# Reading a nanobody interface through mutation

Our target is a FAS1-like dehydratase domain-containing protein from Actinomycetes, and our binder is a 115-residue nanobody. All structures and binding effects here are computed and would need confirming by experiment.

Target: MSTDNADDHVVVVTGDPVTVTSEVVARFAESVGAPSGQAPATLAAALTAPVQRAVMEHPDLRIDLSRTLHTAQSSVHHRPIVVGDVLTATATVTGVRSARGGRMIGFDTVLRDPSGTAVQTLSSALLTAEVEG

Starting nanobody: QVQLQESGGGLVQAGGSLRLSCAVSGITFSRATMYWYRQAPGKQRELVAIITGFGSTEYADSAKGRFTISRDNTKNTVYLQMDNLKPEDTAVYYCNANRGLGDYWGQGTQVTVSS

Predicted starting complex, target first:
Amino acid sequence: MSTDNADDHVVVVTGDPVTVTSEVVARFAESVGAPSGQAPATLAAALTAPVQRAVMEHPDLRIDLSRTLHTAQSSVHHRPIVVGDVLTATATVTGVRSARGGRMIGFDTVLRDPSGTAVQTLSSALLTAEVEG
Amino acid sequence: QVQLQESGGGLVQAGGSLRLSCAVSGITFSRATMYWYRQAPGKQRELVAIITGFGSTEYADSAKGRFTISRDNTKNTVYLQMDNLKPEDTAVYYCNANRGLGDYWGQGTQVTVSS
Repeated sequence: MSTDNADDHVVVVTGDPVTVTSEVVARFAESVGAPSGQAPATLAAALTAPVQRAVMEHPDLRIDLSRTLHTAQSSVHHRPIVVGDVLTATATVTGVRSARGGRMIGFDTVLRDPSGTAVQTLSSALLTAEVEG
Repeated sequence: QVQLQESGGGLVQAGGSLRLSCAVSGITFSRATMYWYRQAPGKQRELVAIITGFGSTEYADSAKGRFTISRDNTKNTVYLQMDNLKPEDTAVYYCNANRGLGDYWGQGTQVTVSS
């Protein structure tokens, strides 16, 4: 079937907007042991995780998660998350290529307010086993 | 320094067409995800279209069927072809580049659609 990877690269996933309430911040801070009233840096990861999972589970990518390794992840916090933010995450596949006996899949994730201002950017890479046809 | 420069805006009658361009320097363009946003007077800036480095596209509902985003990696340029323009498309159009951890904006180009 498709082998030139054009269809494998047509993955952009945008999540539903999430409103950051004081209760959300407090509960997340408590669960990770951070001071109350501050949004821990890891809160952004919780907000982006659903779209990142949707990419990894997207049928066009044919990823077997049981045979997949996260090989890299980096992030930048462009501004703090604050109570009252309404944030939307978008994950975009940036590359699929053969590597190390499998496929290397790159995807970038950005967390934005409604005007498009970035709150956090993430760069992620997976190594997944070759799918036997 | 990363530079994004929009061009191609102008005045056009309703039903007409325009093609916007955004020239990009200072990043590896072929791996950047490119966005068009627009901001109408008195409104919040909003997404219009997305194109990945490999050509995957997504469109806002207001743009589907009328606008086409494309890219030419040999010219480090992203385009927005806008057809069947309506007065409500009047806005400043901005390009945005997201590449890895970087997020960059142009200064915008004005599009005005008269009835």

Numbering runs sequentially along each chain, without an antibody scheme. The nanobody lies across several target strands and their neighboring loops. Its CDR3 reaches target S74–V76, D108, R112 and T121–S123, while CDR2 meets target H9, V12, T92, T94 and G95. Framework residues Y37, Q44, R45 and W105 rest against the target's P114–G116 loop.

Each trial mutates the parent, meaning the best design so far, and is compared with it.

## 1. N96T

The N96T mutant looks like a large step backward in predicted binding. In the parent, CDR3 residue N96 hydrogen-bonds to target R112. The mutant has no reliable pose, perhaps because the shorter, branched threonine cannot reach that arginine. We keep the parent.

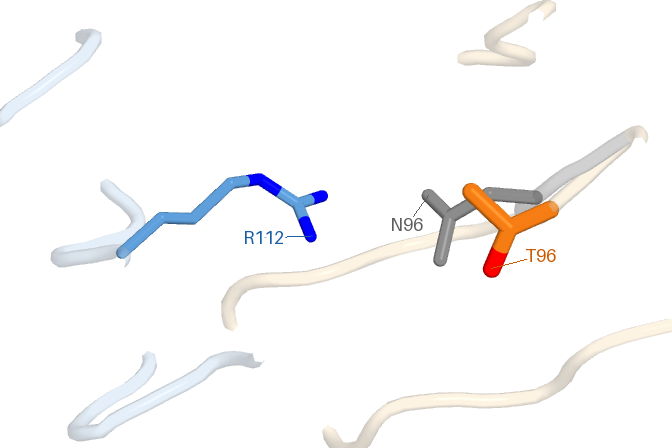
N96T overlaid on the parent's pose near target R112, with the old side chain gray, the new one orange and target residues blue. Only one of the repeated predictions is pictured each time, with dashes for its possible hydrogen bonds; the text follows the consensus of the predictions, so the two can differ.

## 2. L101I

When L101I is introduced, predicted binding weakens sharply. CDR3's L101 nestles against target S74, S75, V76, L122 and S123, and its backbone hydrogen-bonds to target T121. Isoleucine is equally hydrophobic but branches nearer the backbone, so the uncertain placement suggests that shape matters here.

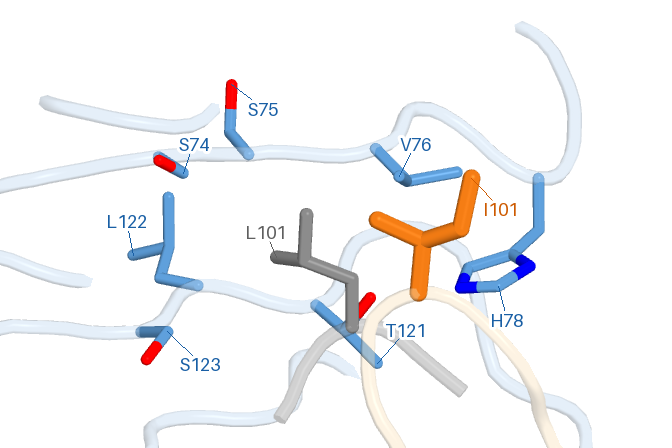
L101I overlaid on the parent's pose, with target S74–V76 and T121–S123.

## 3. Y35D, N98T, G102R, D103N

Together, these mutations greatly weaken modelled binding. Binder Y35 in CDR1 and N98 and G102 in CDR3 only graze the target, whereas D103 forms a salt bridge with target R112. Asparagine lacks the charge for that bridge, but with several changes and no dependable pose, we cannot assign blame.

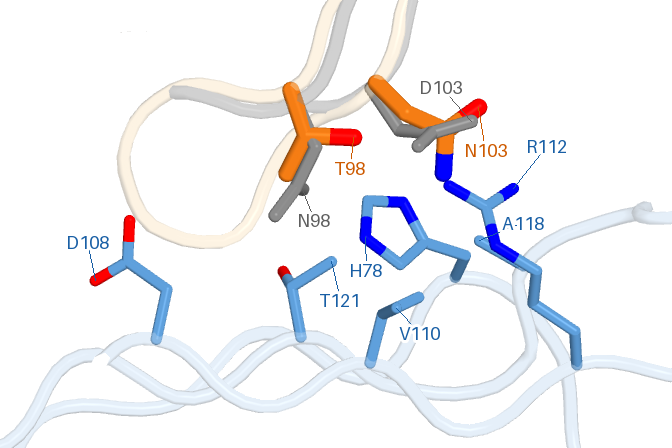
N98T and D103N overlaid on the parent's pose, with target D108, V110 and R112.

## 4. L101A

Predicted binding strength for L101A seems far lower than the parent's. Alanine removes most of the side chain lying against target S74–V76 and L122, and no convincing complex emerges. Taken with L101I, this suggests the site needs both leucine's bulk and its shape.

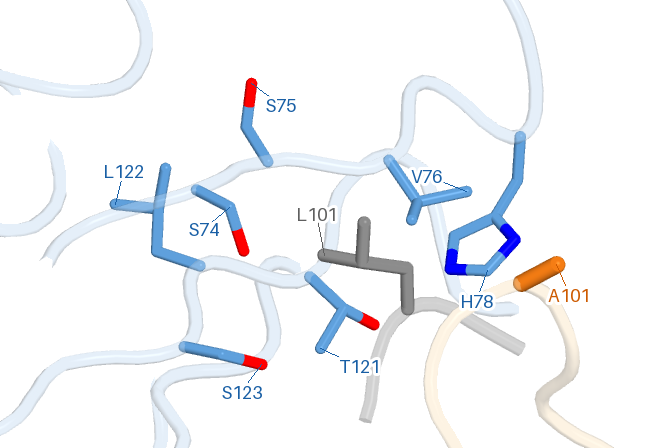
L101A with target S74–V76, H78 and T121–S123.

## 5. R99K

The R99K mutant looks like a major setback in the prediction. CDR3's R99 only brushes target D108, and lysine keeps the positive charge, yet the binder cannot be placed with confidence. So slight a contact does not explain the loss.

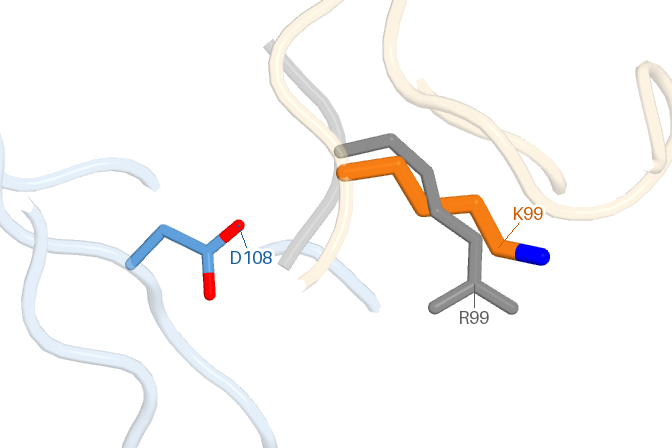
R99K with target D108.

## 6. R31N

With R31N in the parent, computed binding is much weaker. CDR1's R31 makes only glancing contact with target T94. Asparagine is shorter and uncharged, but the contacts do not reveal why the pose becomes unreliable.

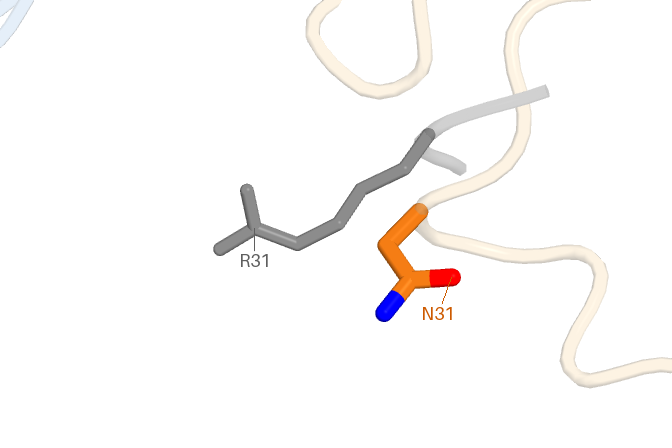
R31N, with no target residue close enough to draw.

## 7. F54L

F54L greatly improves predicted binding. In CDR2, F54 lies against target H9, T94 and G95, while L54 meets V11, V93 and T94. Hydrogen bonds also appear from binder T33 to target T92 and from binder E58 to target T14. The smaller, more flexible leucine may let the neighboring loops settle closer. This becomes the parent.

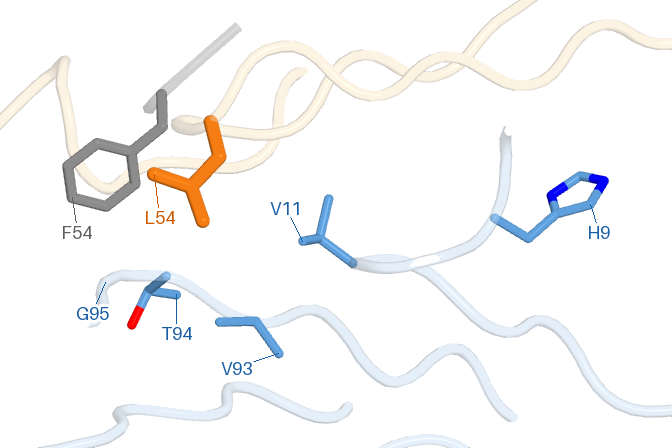
F54L with target H9, V11 and V93–G95.

## 8. D103T

Binding for the D103T variant is expected to fall far below the parent's. Binder D103 pairs with target R112 and rests against A118. Neutral threonine cannot form that salt bridge, a plausible reason why no clear pose remains.

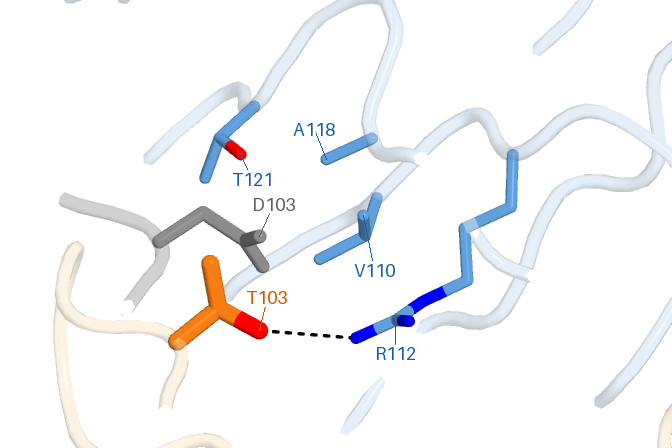
D103T with target V110, R112, A118 and T121.

## 9. T33S, T52D, R99K, D103E

This mutant looks much worse in predicted binding, and its pose is unresolved. Binder T33 loses a methyl group beside target T92, and T52D puts charge by target V11 and V12. D103E keeps the charge facing target R112 but lengthens the side chain. R99K already hurt an earlier parent, so we cannot judge the others.

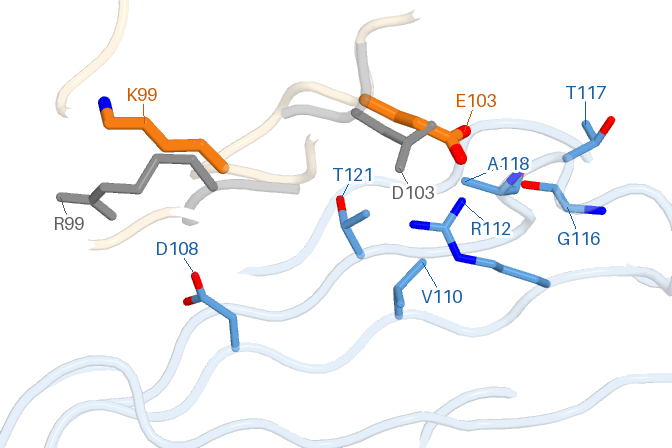
D103E and R99K overlaid on the parent's pose, with target D108 and R112.

## 10. E58Q

When E58Q is introduced, modelled binding is essentially unchanged. Either side chain at this CDR2 position lies against target V12 and hydrogen-bonds to T14, so the negative charge appears dispensable. The parent keeps E58.

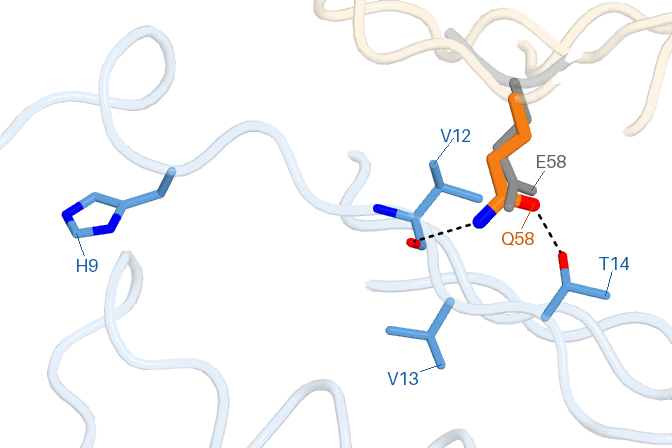
E58Q with target H9 and V12–T14.

## 11. Y35E, S56A

Y35E with S56A severely weakens predicted binding. In the parent, Y35 leans on target R112 and CDR2's S56 on target V11. Glutamate might seem a natural partner for arginine, but it gives up the aromatic surface. No trustworthy pose results, and neither mutation is isolated.

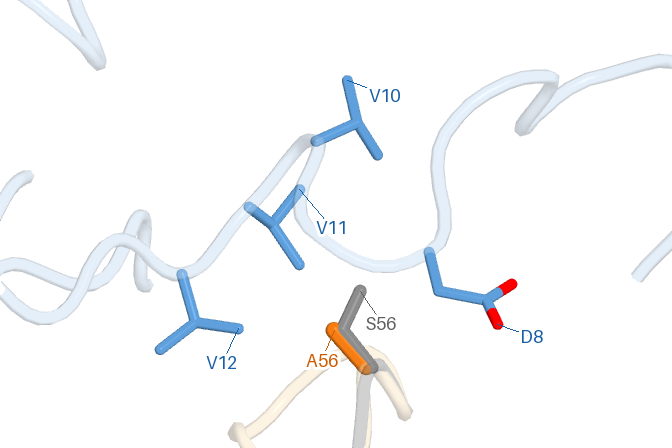
S56A overlaid on the parent's pose, with target D8 and V10–V12.

## 12. Y35W, T52S

Predicted binding strength for this variant seems higher than the parent's. Where Y35 rested mainly on target R112, the broader tryptophan covers T90, V110 and R112. Binder position 52 loosens its contact with target V12 and T92, binder S56 gains target V12, and binder Q44 loses target P114. The larger ring is an appealing explanation, though the pair shares the credit. Both carry forward.

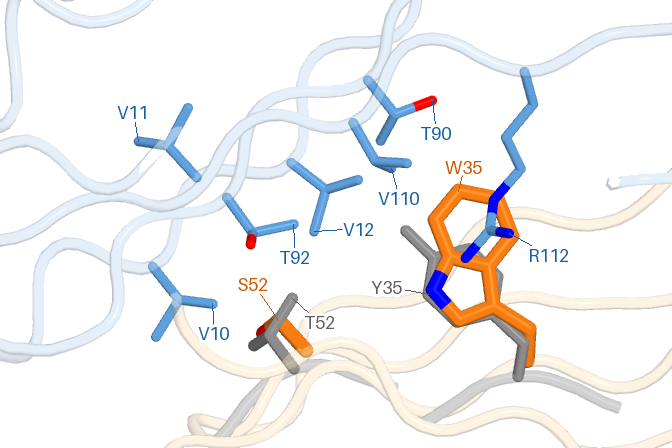
Y35W and T52S with target V10–V12, T90, T92, V110 and R112.

## 13. W35Y, L54F, N98L, L101T

In the prediction, this mutant is a large step backward, with no settled pose. It reverses two accepted mutations, replaces binder N98 beside target V110, and puts a small polar residue at binder 101. Losing L101 may be enough, given the isoleucine and alanine results.

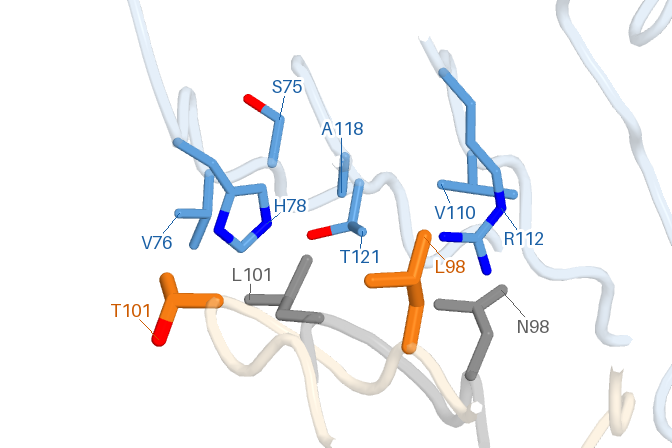
L101T and N98L overlaid on the parent's pose, with target S75, V76, V110 and T121.

## 14. S56R, E58K, N98A, D103T

When these enter the parent, computed binding drops steeply. The CDR2 mutations bring long, positive side chains toward target V10, V12 and T14, and N98A trims the residue touching target V110. D103T, already costly alone, could by itself account for the doubtful placement.

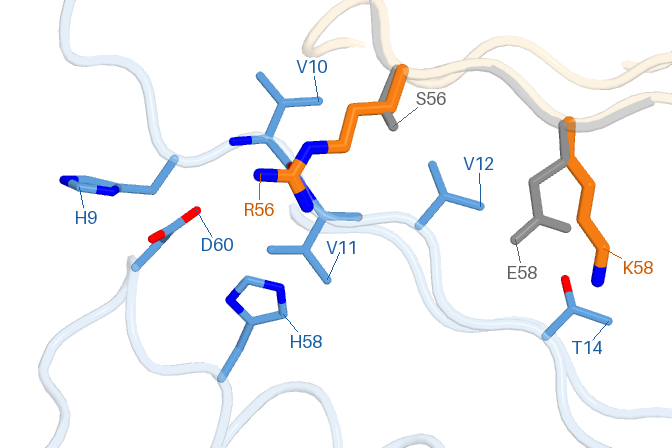
S56R and E58K overlaid on the parent's pose, with target H9–V12 and T14.

## 15. R31K

R31K has no appreciable effect on predicted binding. Both residues just skim target T94 and D108. Since asparagine fared badly on an earlier parent, length or positive charge may matter here. The parent keeps R31.

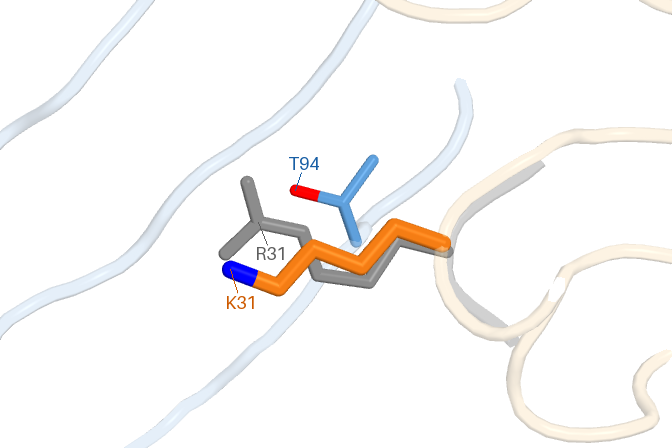
R31K with target T94.

## 16. S52V, G55V, S56W, G100Y

Modelled binding for this variant seems lower than the parent's. In CDR3, Y100 keeps the backbone hydrogen bond to target D108 and adds contact with S123. In CDR2, V52 and W56 lie against target V10 and V12, while V55 finds no lasting partner. However, binder T33, L54 and E58 lose packing against target T92, V10 and V12, respectively. Added bulk may be displacing these neighbors.

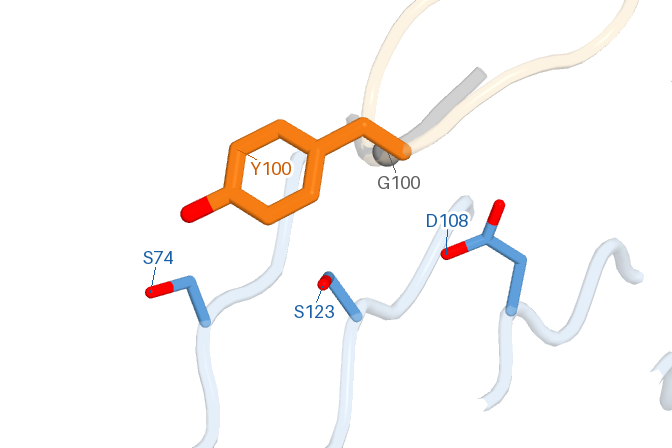
G100Y with target S74, D108 and S123.

## 17. R31K, W35Y, L54F, S56A

This mutant looks like a step backward in computed binding. Binder Y35 keeps target R112 but gives up T90 and V110, and binder A56 loses target V12. Binder K31 stays peripheral, while F54 touches more of the target than L54 did, adding V93–G95. More contact at one position evidently need not mean a better overall fit.

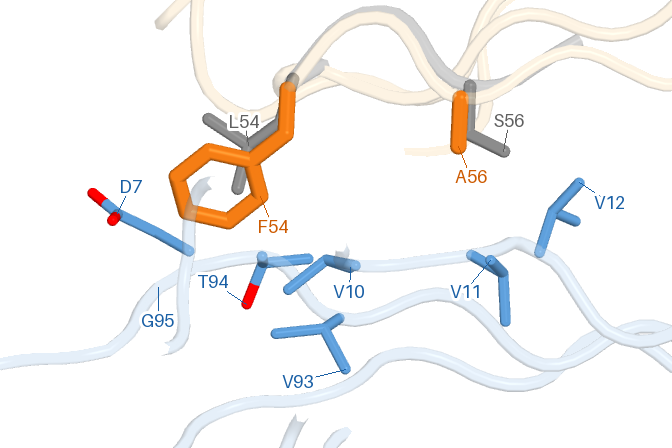
L54F and S56A with target V10–V12 and V93–G95.

## 18. R31K, S56G, E58Q, G100R

When these are introduced, predicted binding improves. Binder R100 retains the backbone hydrogen bond to target D108, and now lies against and hydrogen-bonds to S123. Binder Q58 adds a hydrogen bond to the target V12 backbone, G56 eases away from target V10 and V12, and L54 picks up target H9. Binder K31 remains marginal. R31K and E58Q were each neutral alone, which points toward G100R, S56G or a combined effect. All are kept.

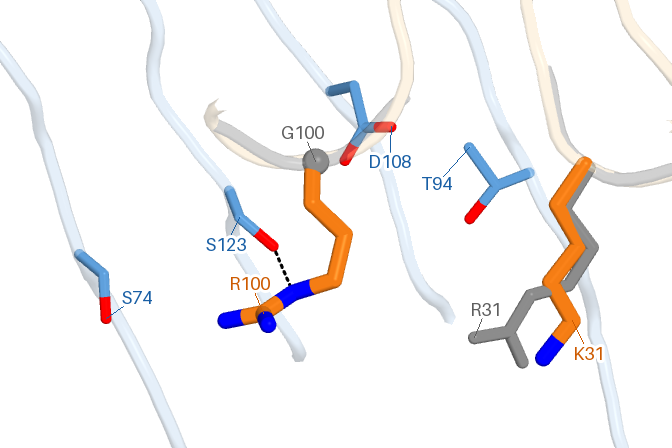
G100R and R31K with target S74, T94, D108 and S123.

## What this target wants

The best design comes from trial 18 and carries R31K, Y35W, T52S, F54L, S56G, E58Q and G100R. It has a confidently modelled interface and is predicted to bind far better than the start.

Final nanobody: QVQLQESGGGLVQAGGSLRLSCAVSGITFSKATMWWYRQAPGKQRELVAIISGLGGTQYADSAKGRFTISRDNTKNTVYLQMDNLKPEDTAVYYCNANRRLGDYWGQGTQVTVSS

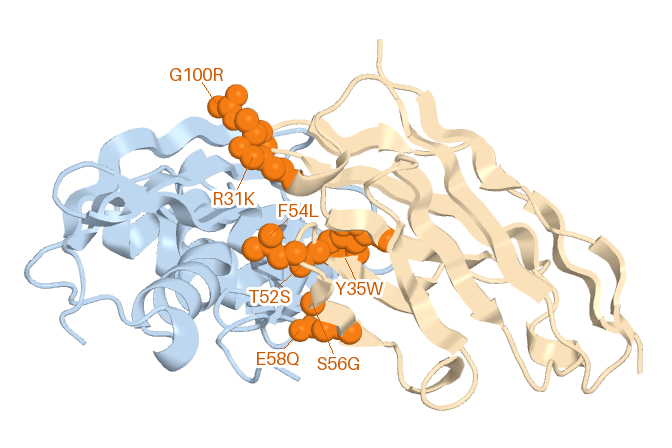
The final complex, with the target pale blue, the binder pale orange and side chains changed from the start as orange spheres.

The predictions favor preserving the binder's CDR3 core: N96 and D103 engaging target R112, L101 fitting against target V76 and L122, and R99, which ends up salt-bridged to target D108. Binder Y37, Q44, R45 and W105 cover target S115 and G116, though they were never varied.

Around that core, they favor leucine at binder 54 near target V93 and T94, a long positive residue at 31, and glutamate or glutamine at 58 to hydrogen-bond with target T14. Binder T33 supplies a hydrogen bond to target T92. With less certainty, because these came in combinations, they favor tryptophan at 35 over target V110 and R112, arginine at 100 beside target S123, and small residues at 52 and 56.

The predictions argue against removing the charge at binder 103, crowding CDR2, or placing an acid at 35, although the last two were only tried alongside other changes. Even mild-looking substitutions in the CDR3 core, such as L101I and R99K, are best avoided.